# Reshaping a nanobody's interface with a DUF3861 protein

The starting design is a 126-residue nanobody, modelled against the strands and helices of a DUF3861 domain-containing protein from Pseudomonadota.

Target sequence: MKPYTIEVQRLKSIRHDHHGLIEVSLDALVSARQAARDDSEAGVPSSCLSIPVEHARTLVLLLKQQLNELDKLNPRSRRSGRA

Starting nanobody: DVQLVESGGGLVQAGGSLRLSCAASGFTFSNYPMYWGRQAPGKGREWVSGIEAGGNYPAYASSVKGRFTISRDNAKNTLYLQMNNLKPEDTALYYCVKVEPVPEDGGYKIKIYEYWGQGTQVTVSS

Predicted complex (target, then binder):
Amino acid sequence: MKPYTIEVQRLKSIRHDHHGLIEVSLDALVSARQAARDDSEAGVPSSCLSIPVEHARTLVLLLKQQLNELDKLNPRSRRSGRA
Amino acid sequence: DVQLVESGGGLVQAGGSLRLSCAASGFTFSNYPMYWGRQAPGKGREWVSGIEAGGNYPAYASSVKGRFTISRDNAKNTLYLQMNNLKPEDTALYYCVKVEPVPEDGGYKIKIYEYWGQGTQVTVSS
């Protein structure tokens, strides 16, 4: 898997699709991460998501709202686990 | 009505400094994160620096880190950008920005609208 650094610049929207996904649209600067020189020993680095704190606080509120809306649509199906 | 009025721009030589201000009204300024954006001629809008509502944890684009300092004064409803060691590539119209999440499609989607002021021009000559 090719690792990336994803530097979030702006949040644009959030939505859910009733299929267990929440999608966040955003603008970001994306660049490849280089493997360490001793790849045989350290391995390939993970991808990194870099979010300014002001956007992270906004994203938390948006995620909470989206999860709450999902719970309202199917309060019993979440208890049963069969959706 | 939300109003954002930027000031403090001007013409400055490379290596110089400017301090931008943004006077905010029409909303409870202290409850909202704010950021500075900029737009150079013929280019898209770029996020420059942001700060959360309480004034902690300022963040900077890599192109300005170490040279620019964002701050806010919640008692005066004002956002600031101190710009040092200015470069010709910093030439742009600078905007302060307020974000507003708006539910759409019956709550399935939240779109984030942005209020941008009129901007203040910063021109850096070599």

Numbering runs sequentially along each chain, without an antibody scheme. All structures and outcomes here are computed, not measured.

The nanobody's CDR3 loop lies along a target strand, where binder Y108, I110 and I112 make backbone hydrogen bonds to target H16, I14 and K12. Both isoleucines also reach target L62 on a helix, and binder E114 forms a salt bridge with target R10. In a second patch, binder P33, Y35, W47, E52, Y57 and A59 surround target residues 52 to 57.

Each variant makes substitutions in the best nanobody so far, called the reference.

## 1. Are V99Q, Y108Q and I112V a predicted upgrade?

Yes, they are, and this variant becomes the reference. Binder Q108 keeps the tyrosine's contacts with target H16 and adds a hydrogen bond to its backbone. The smaller V112 still rests against target L11, K12 and L62, while Q99 brushes target L11, H55 and T58, where valine had no steady contact. Binder D105 also gains a salt bridge to target R15. The added polar contacts may help, but no substitution can be credited alone.

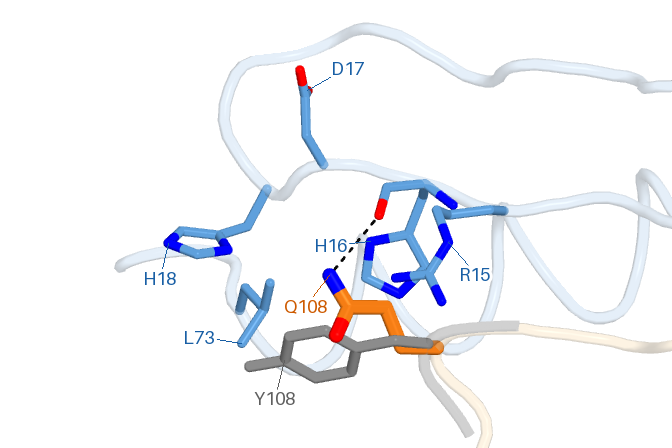
Y108Q near target R15, H16 and D17, with the old side chain gray, the new one orange and target residues blue. Here and below, any dashes link polar atoms that lie close in one sampled model; some don't hold up in repeat predictions, and the text doesn't count them.

## 2. What do Y57I, I110M and V112S do to predicted affinity?

They lower it sharply, and no reliable pose emerges. In the reference, binder I110 and V112 pair with the target strand and press against target L62, while Y57 covers target V53. Serine offers little nonpolar surface and methionine is more flexible than isoleucine, so the strand pairing may lose support.

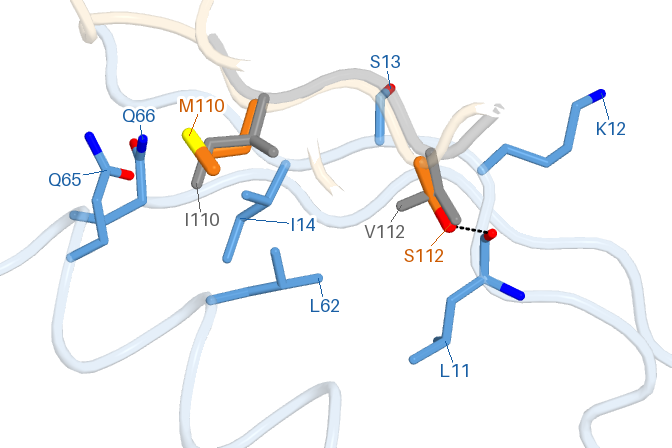
I110M and V112S among target L11, K12, I14 and L62.

## 3. How do P33G, Y57F and G107P affect modelled binding?

They weaken it greatly, leaving the placement uncertain. Binder P33 ordinarily sits against target E54, Y57 against target V53, and G107 makes a backbone hydrogen bond to target Q66. Glycine removes a packing ring from CDR1 and proline restricts the CDR3 backbone. Either could be costly.

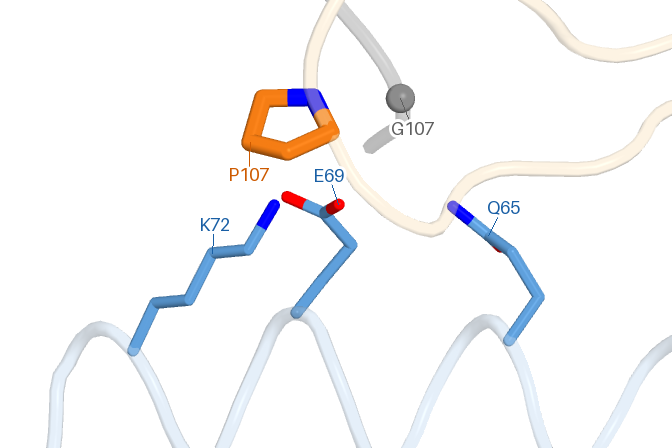
G107P near target Q65, E69 and K72, with the variant overlaid on the reference pose.

## 4. Do P33T and G50D improve on the reference's predicted binding?

No, they are a large downgrade, with no dependable pose. Binder P33 and G50 both border target E54. Aspartate would bring a negative charge close to that glutamate, and threonine gives up proline's rigidity.

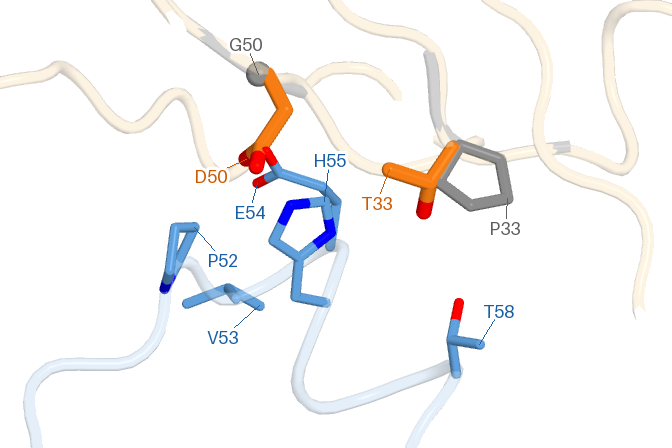
P33T and G50D near target E54 and H55, with the variant placed on the reference pose.

## 5. Where do M34N, I51R and I110L take predicted affinity?

They lower it. Binder positions 34 and 51 only graze target E54 before and after, and L110 keeps the isoleucine's contacts with target I14, L62 and Q65. The contacts do not explain the drop. Positions 34 and 51 usually face into a nanobody's core, so polar residues there may unsettle the loops.

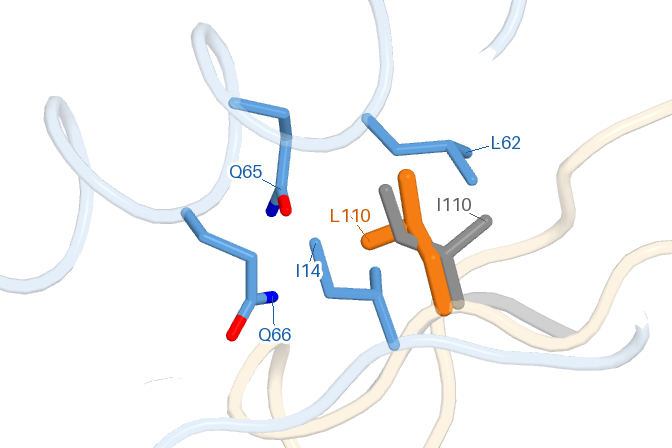
I110L beside target I14, L62, Q65 and Q66.

## 6. What do G50R and Q99T do to modelled binding?

They weaken it severely, and the complex has no convincing arrangement. Arginine might seem a match for target E54, but it is far bulkier than binder G50 and may not fit. Threonine also shortens the side chain with which Q99 reaches target H55 and T58.

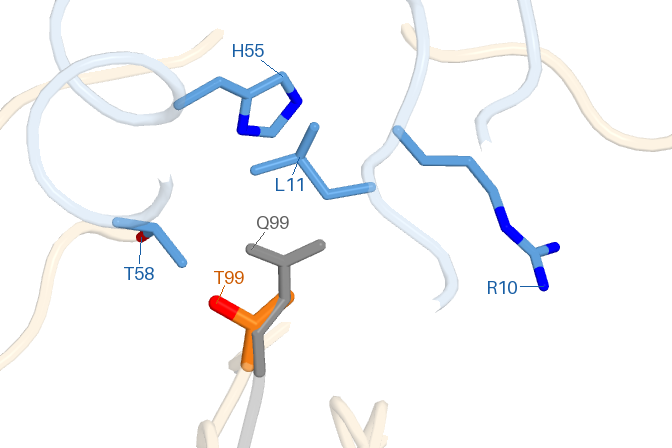
Q99T near target L11, H55 and T58, with the variant superimposed on the reference pose.

## 7. Are P33I and I110F a predicted step up?

No, they are a big step down. Binder I33 still meets target E54, and F110 retains the backbone bond to target I14 and packing against target L62 and Q65. The contacts reveal no clear cause, though both larger side chains could strain the fit.

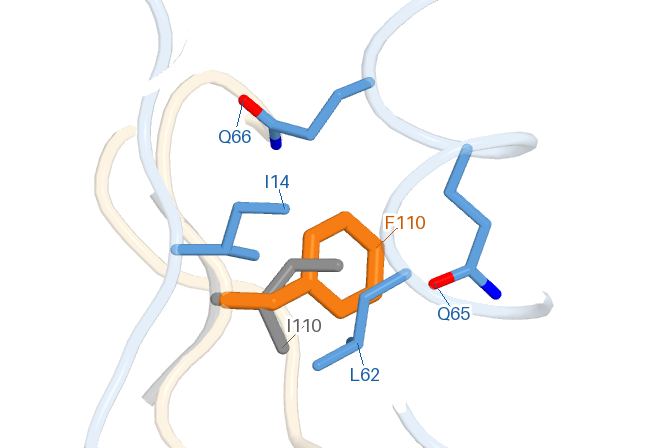
I110F against target I14, L62 and Q65.

## 8. What happens to predicted affinity with G50R and G106Q?

It falls steeply, and the pose becomes unreliable. Both binder glycines lie at the edge of contact, G50 by target E54 and G106 by target E69. Every variant that gives position 50 a charged side chain has fared badly, suggesting limited room, although each carries a second substitution.

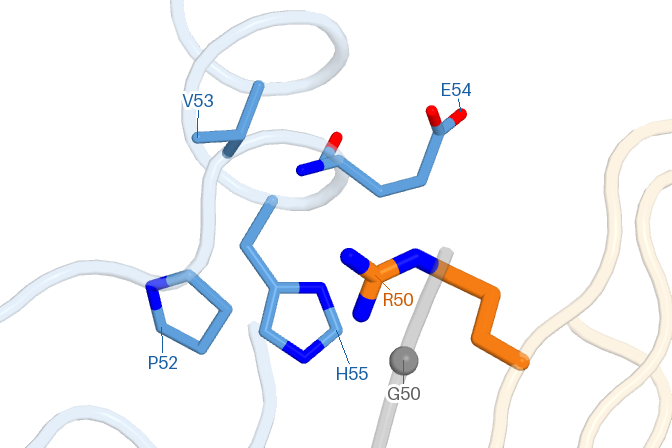
G50R beside target P52, V53, E54 and H55.

## 9. What do A59Y, Q99T and V112Y mean for modelled binding?

It becomes much weaker, with no trustworthy pose. Binder A59 fits against target P52, and V112 against target L11, K12 and L62. Tyrosines could crowd both sites, while T99 may again fall short of the target helix.

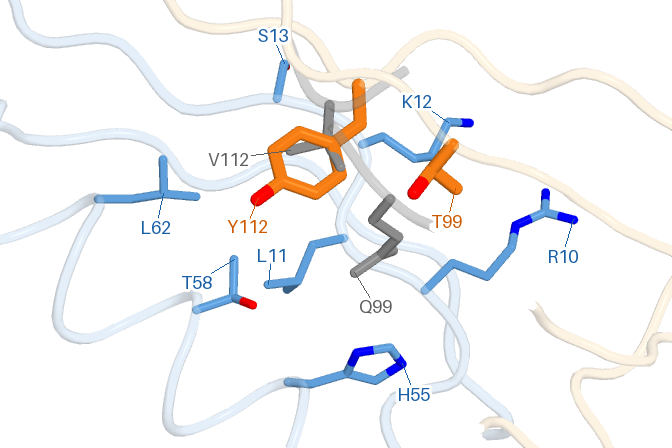
V112Y and Q99T near target L11, H55, T58 and L62.

## 10. Are A59V, G107E and K109T an upgrade in predicted binding?

No, they are a major downgrade. Binder E107 replaces glycine's backbone bond to target Q66 with contact against target E69, bringing like charges together. T109 removes a positive charge beside target R15, but binder D105 loses its salt bridge to that arginine. V59 still touches target P52. The poorer charge pairing plausibly contributes.

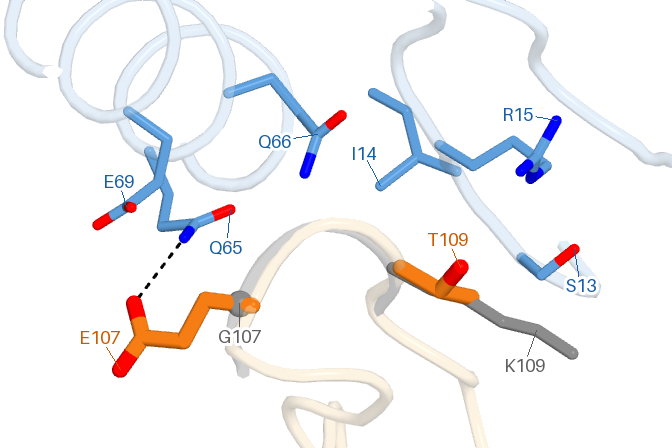
G107E and K109T near target R15, Q66 and E69.

## 11. How does predicted affinity respond to A59L, Q108K and V112T?

It drops heavily, and no clear pose remains. Leucine enlarges binder position 59 beside target P52. Lysine removes the Q108 amide at target H16 and adds positive charge near target R15. Threonine keeps valine's shape but brings a hydroxyl toward target L11 and L62, which probably prefer a nonpolar neighbor.

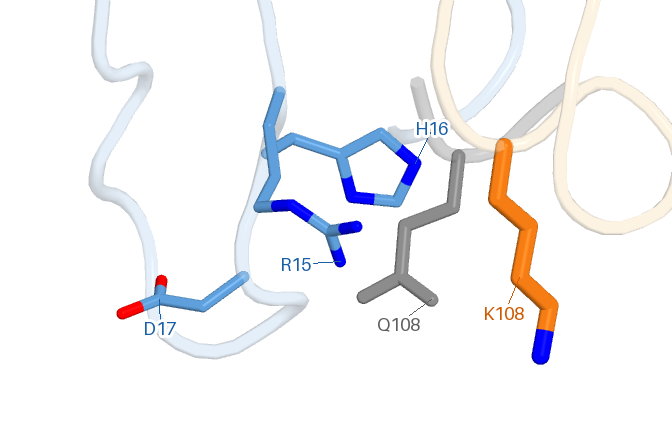
Q108K near target R15, H16 and D17, with the variant laid over the reference pose.

## 12. What do Y57F and K109R do to modelled binding?

Nothing notable, so the reference stays. Binder F57 covers target V53 as tyrosine does, suggesting the hydroxyl is dispensable. R109 remains positively charged and against target R15. Binder D105 loses its salt bridge here too, so that loss alone seems unlikely to explain variant 10.

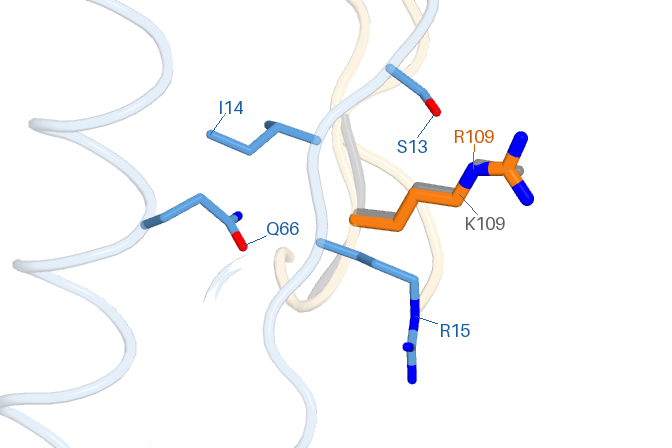
K109R beside target S13, I14 and R15.

## 13. Are E52A, A59R and G106S expected to beat the reference?

No, they fall far below it, without a credible pose. Alanine cannot make binder E52's salt bridge to target R57, and R59 adds bulk and positive charge to the same patch. S106 replaces a glycine that only skims target E69. The first two offer the more obvious explanations.

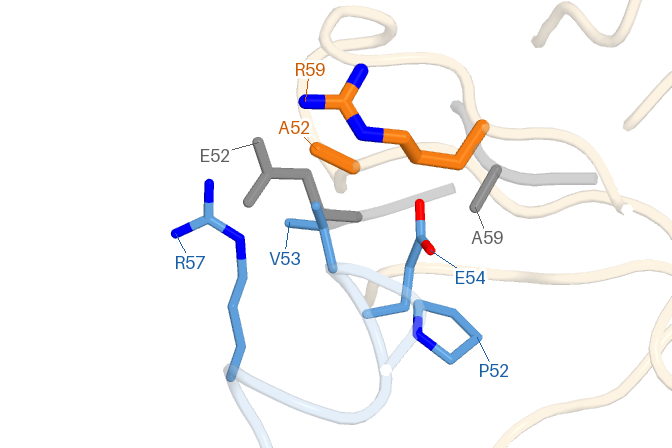
A59R and E52A near target P52, E54 and R57.

## 14. What do I51L, Y57V and A59I do to predicted affinity?

They lower it greatly, and the docking is unresolved. Binder I51 has only a glancing contact with target E54. Valine removes the aromatic ring over target V53, while isoleucine puts another bulky side chain by target P52. Nonpolar character alone appears insufficient in this patch.

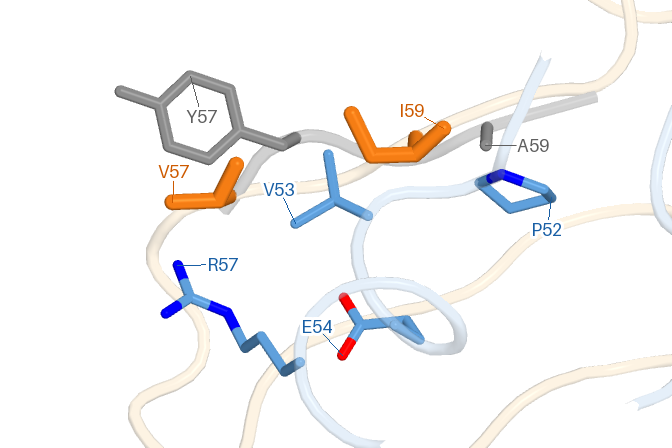
A59I and Y57V beside target P52 and V53.

## 15. How do P103I and K109E change modelled binding?

They strengthen it, and both enter the new reference. Binder K109 had put a positive charge beside target R15, whereas E109 forms a salt bridge with it and also touches target S13. I103 grazes target E69, where proline had no steady contact. Binder I110 gains contact with target Q66 as G107 loses its bond there. The charge reversal is the likeliest cause, though it is not tested alone.

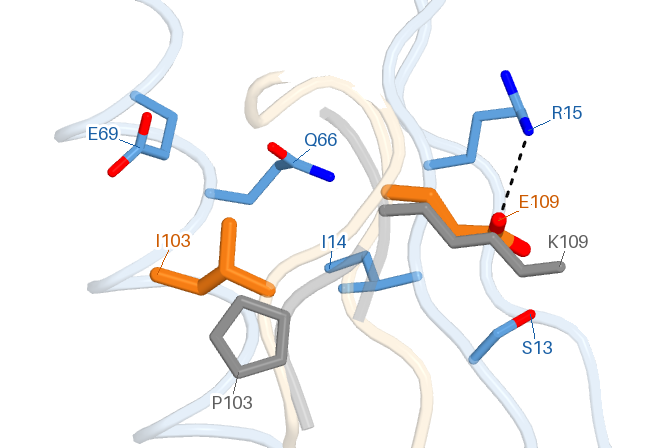
K109E and P103I near target S13, R15 and E69.

## 16. Are A59K and P101W a predicted upgrade?

No, they are a steep downgrade, and the pose is in doubt. Binder A59 and P101 make compact contacts with target P52 and L62, respectively. A long lysine or a broad tryptophan could prevent that close approach.

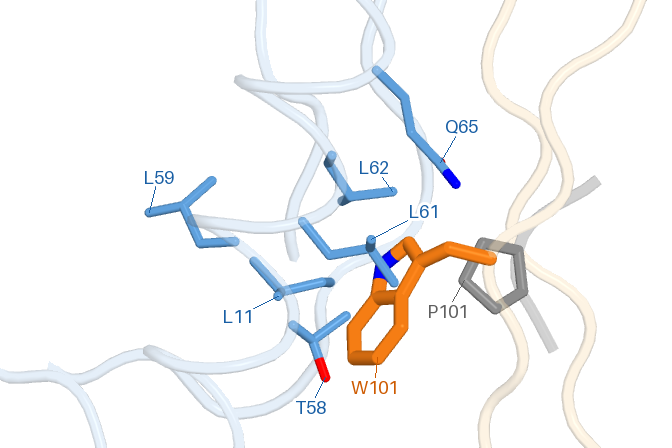
P101W near target T58, L61 and L62, with the variant overlaid on the reference pose.

## 17. Where do G107H and I110L leave predicted affinity?

About where it was, so neither is kept. Binder H107, like glycine, only brushes target H16, Q66 and E69. L110 keeps its hold on target I14, L62 and Q65 but loses Q66. Elsewhere, binder Q99 gains a hydrogen bond to target H55 while D105 loses its salt bridge. Leucine seems tolerable here, which points toward the other substitutions in variant 5.

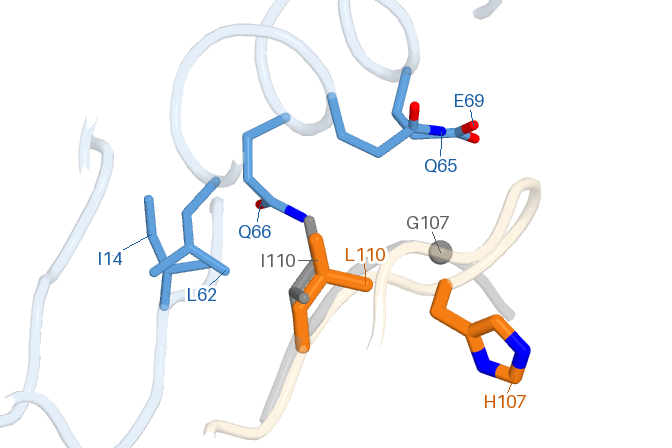
I110L and G107H near target I14, L62, Q66 and E69.

## 18. What do Y57F, A59P and I110V do to modelled binding?

They strengthen it, and all three join the reference. Binder P59 retains alanine's contact with target P52 and may stiffen the backbone with little added bulk. V110 loses target Q66 but keeps I14, L62 and Q65, and binder G107 gains a backbone bond to target Q65. F57 no longer touches the target steadily. Since Y57F also appears in neutral variant 12, proline or valine is the likelier source of the gain.

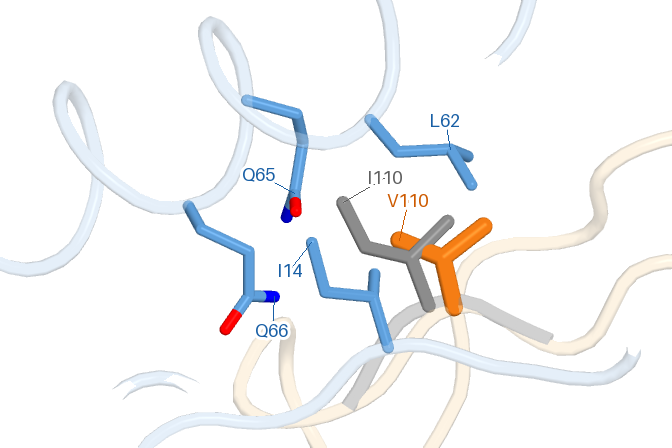
I110V among target I14, L62, Q65 and Q66.

## 19. Do I51V, I103T and E109I improve predicted binding?

No, they are a large downgrade, with no settled pose. Isoleucine cannot form binder E109's salt bridge to target R15. Threonine trims the side chain that I103 now rests on target Q65, and V51 shortens a residue that scarcely meets target E54. Losing the charge pair is a plausible part of the cost.

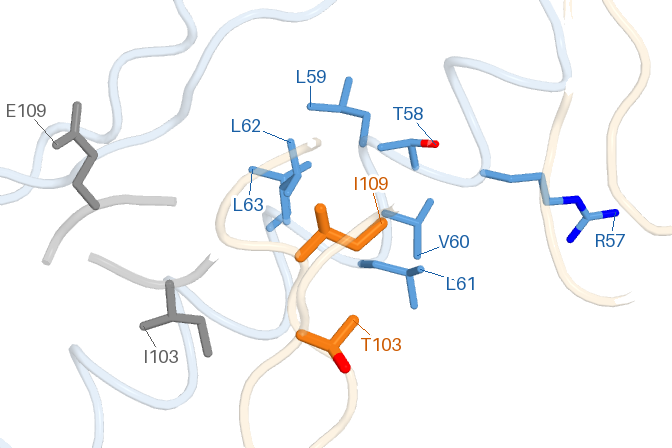
E109I and I103T with target residues R57 through L63, the variant superimposed on the reference pose.

## What the predictions favor

Variant 18 is the best overall, with a confidently modelled interface and far better predicted binding than the start. It carries Y57F, A59P, V99Q, P103I, Y108Q, K109E, I110V and I112V.

Final nanobody: DVQLVESGGGLVQAGGSLRLSCAASGFTFSNYPMYWGRQAPGKGREWVSGIEAGGNFPPYASSVKGRFTISRDNAKNTLYLQMNNLKPEDTALYYCVKQEPVIEDGGQEVKVYEYWGQGTQVTVSS

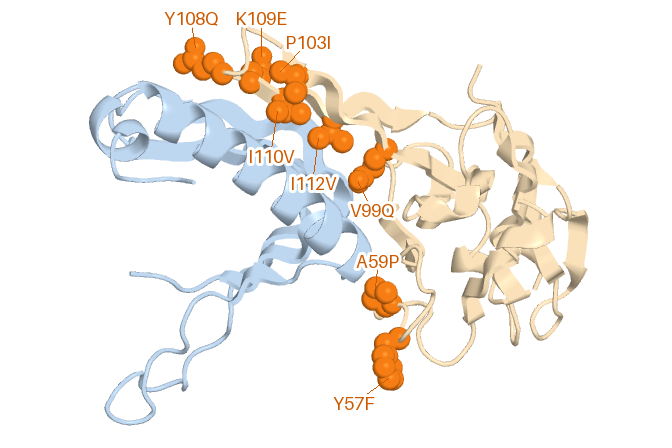
The final complex, with the target pale blue, the binder pale orange and side chains that differ from the start shown as orange spheres.

Because substitutions arrive in groups, these preferences are inferences. The predictions favor a CDR3 whose positions 108, 110 and 112 pair backbone to backbone with target H16, I14 and K12. Compact nonpolar side chains suit 110 and 112, with valine at both meeting target L62. Variants with aromatics at either site, or polar residues at 112, fare badly.

Around that core, the models favor acidic residues facing the target's arginines: binder D105 and E109 at target R15, E114 at target R10, and E52 at target R57. Glutamine supplies hydrogen bonds from binder position 99 to target H55 and T58, and from 108 to target H16. Binder I103 adds packing on target Q65.

In the second patch, binder Y35 and W47 provide aromatic contacts with target H55 and P52, and the predictions favor proline at 33, glycine at 50, and proline or alanine at 59. They argue against bulky side chains at those three binder positions, polar replacements at 34 and 51, and negative charge placed against target E54 or E69.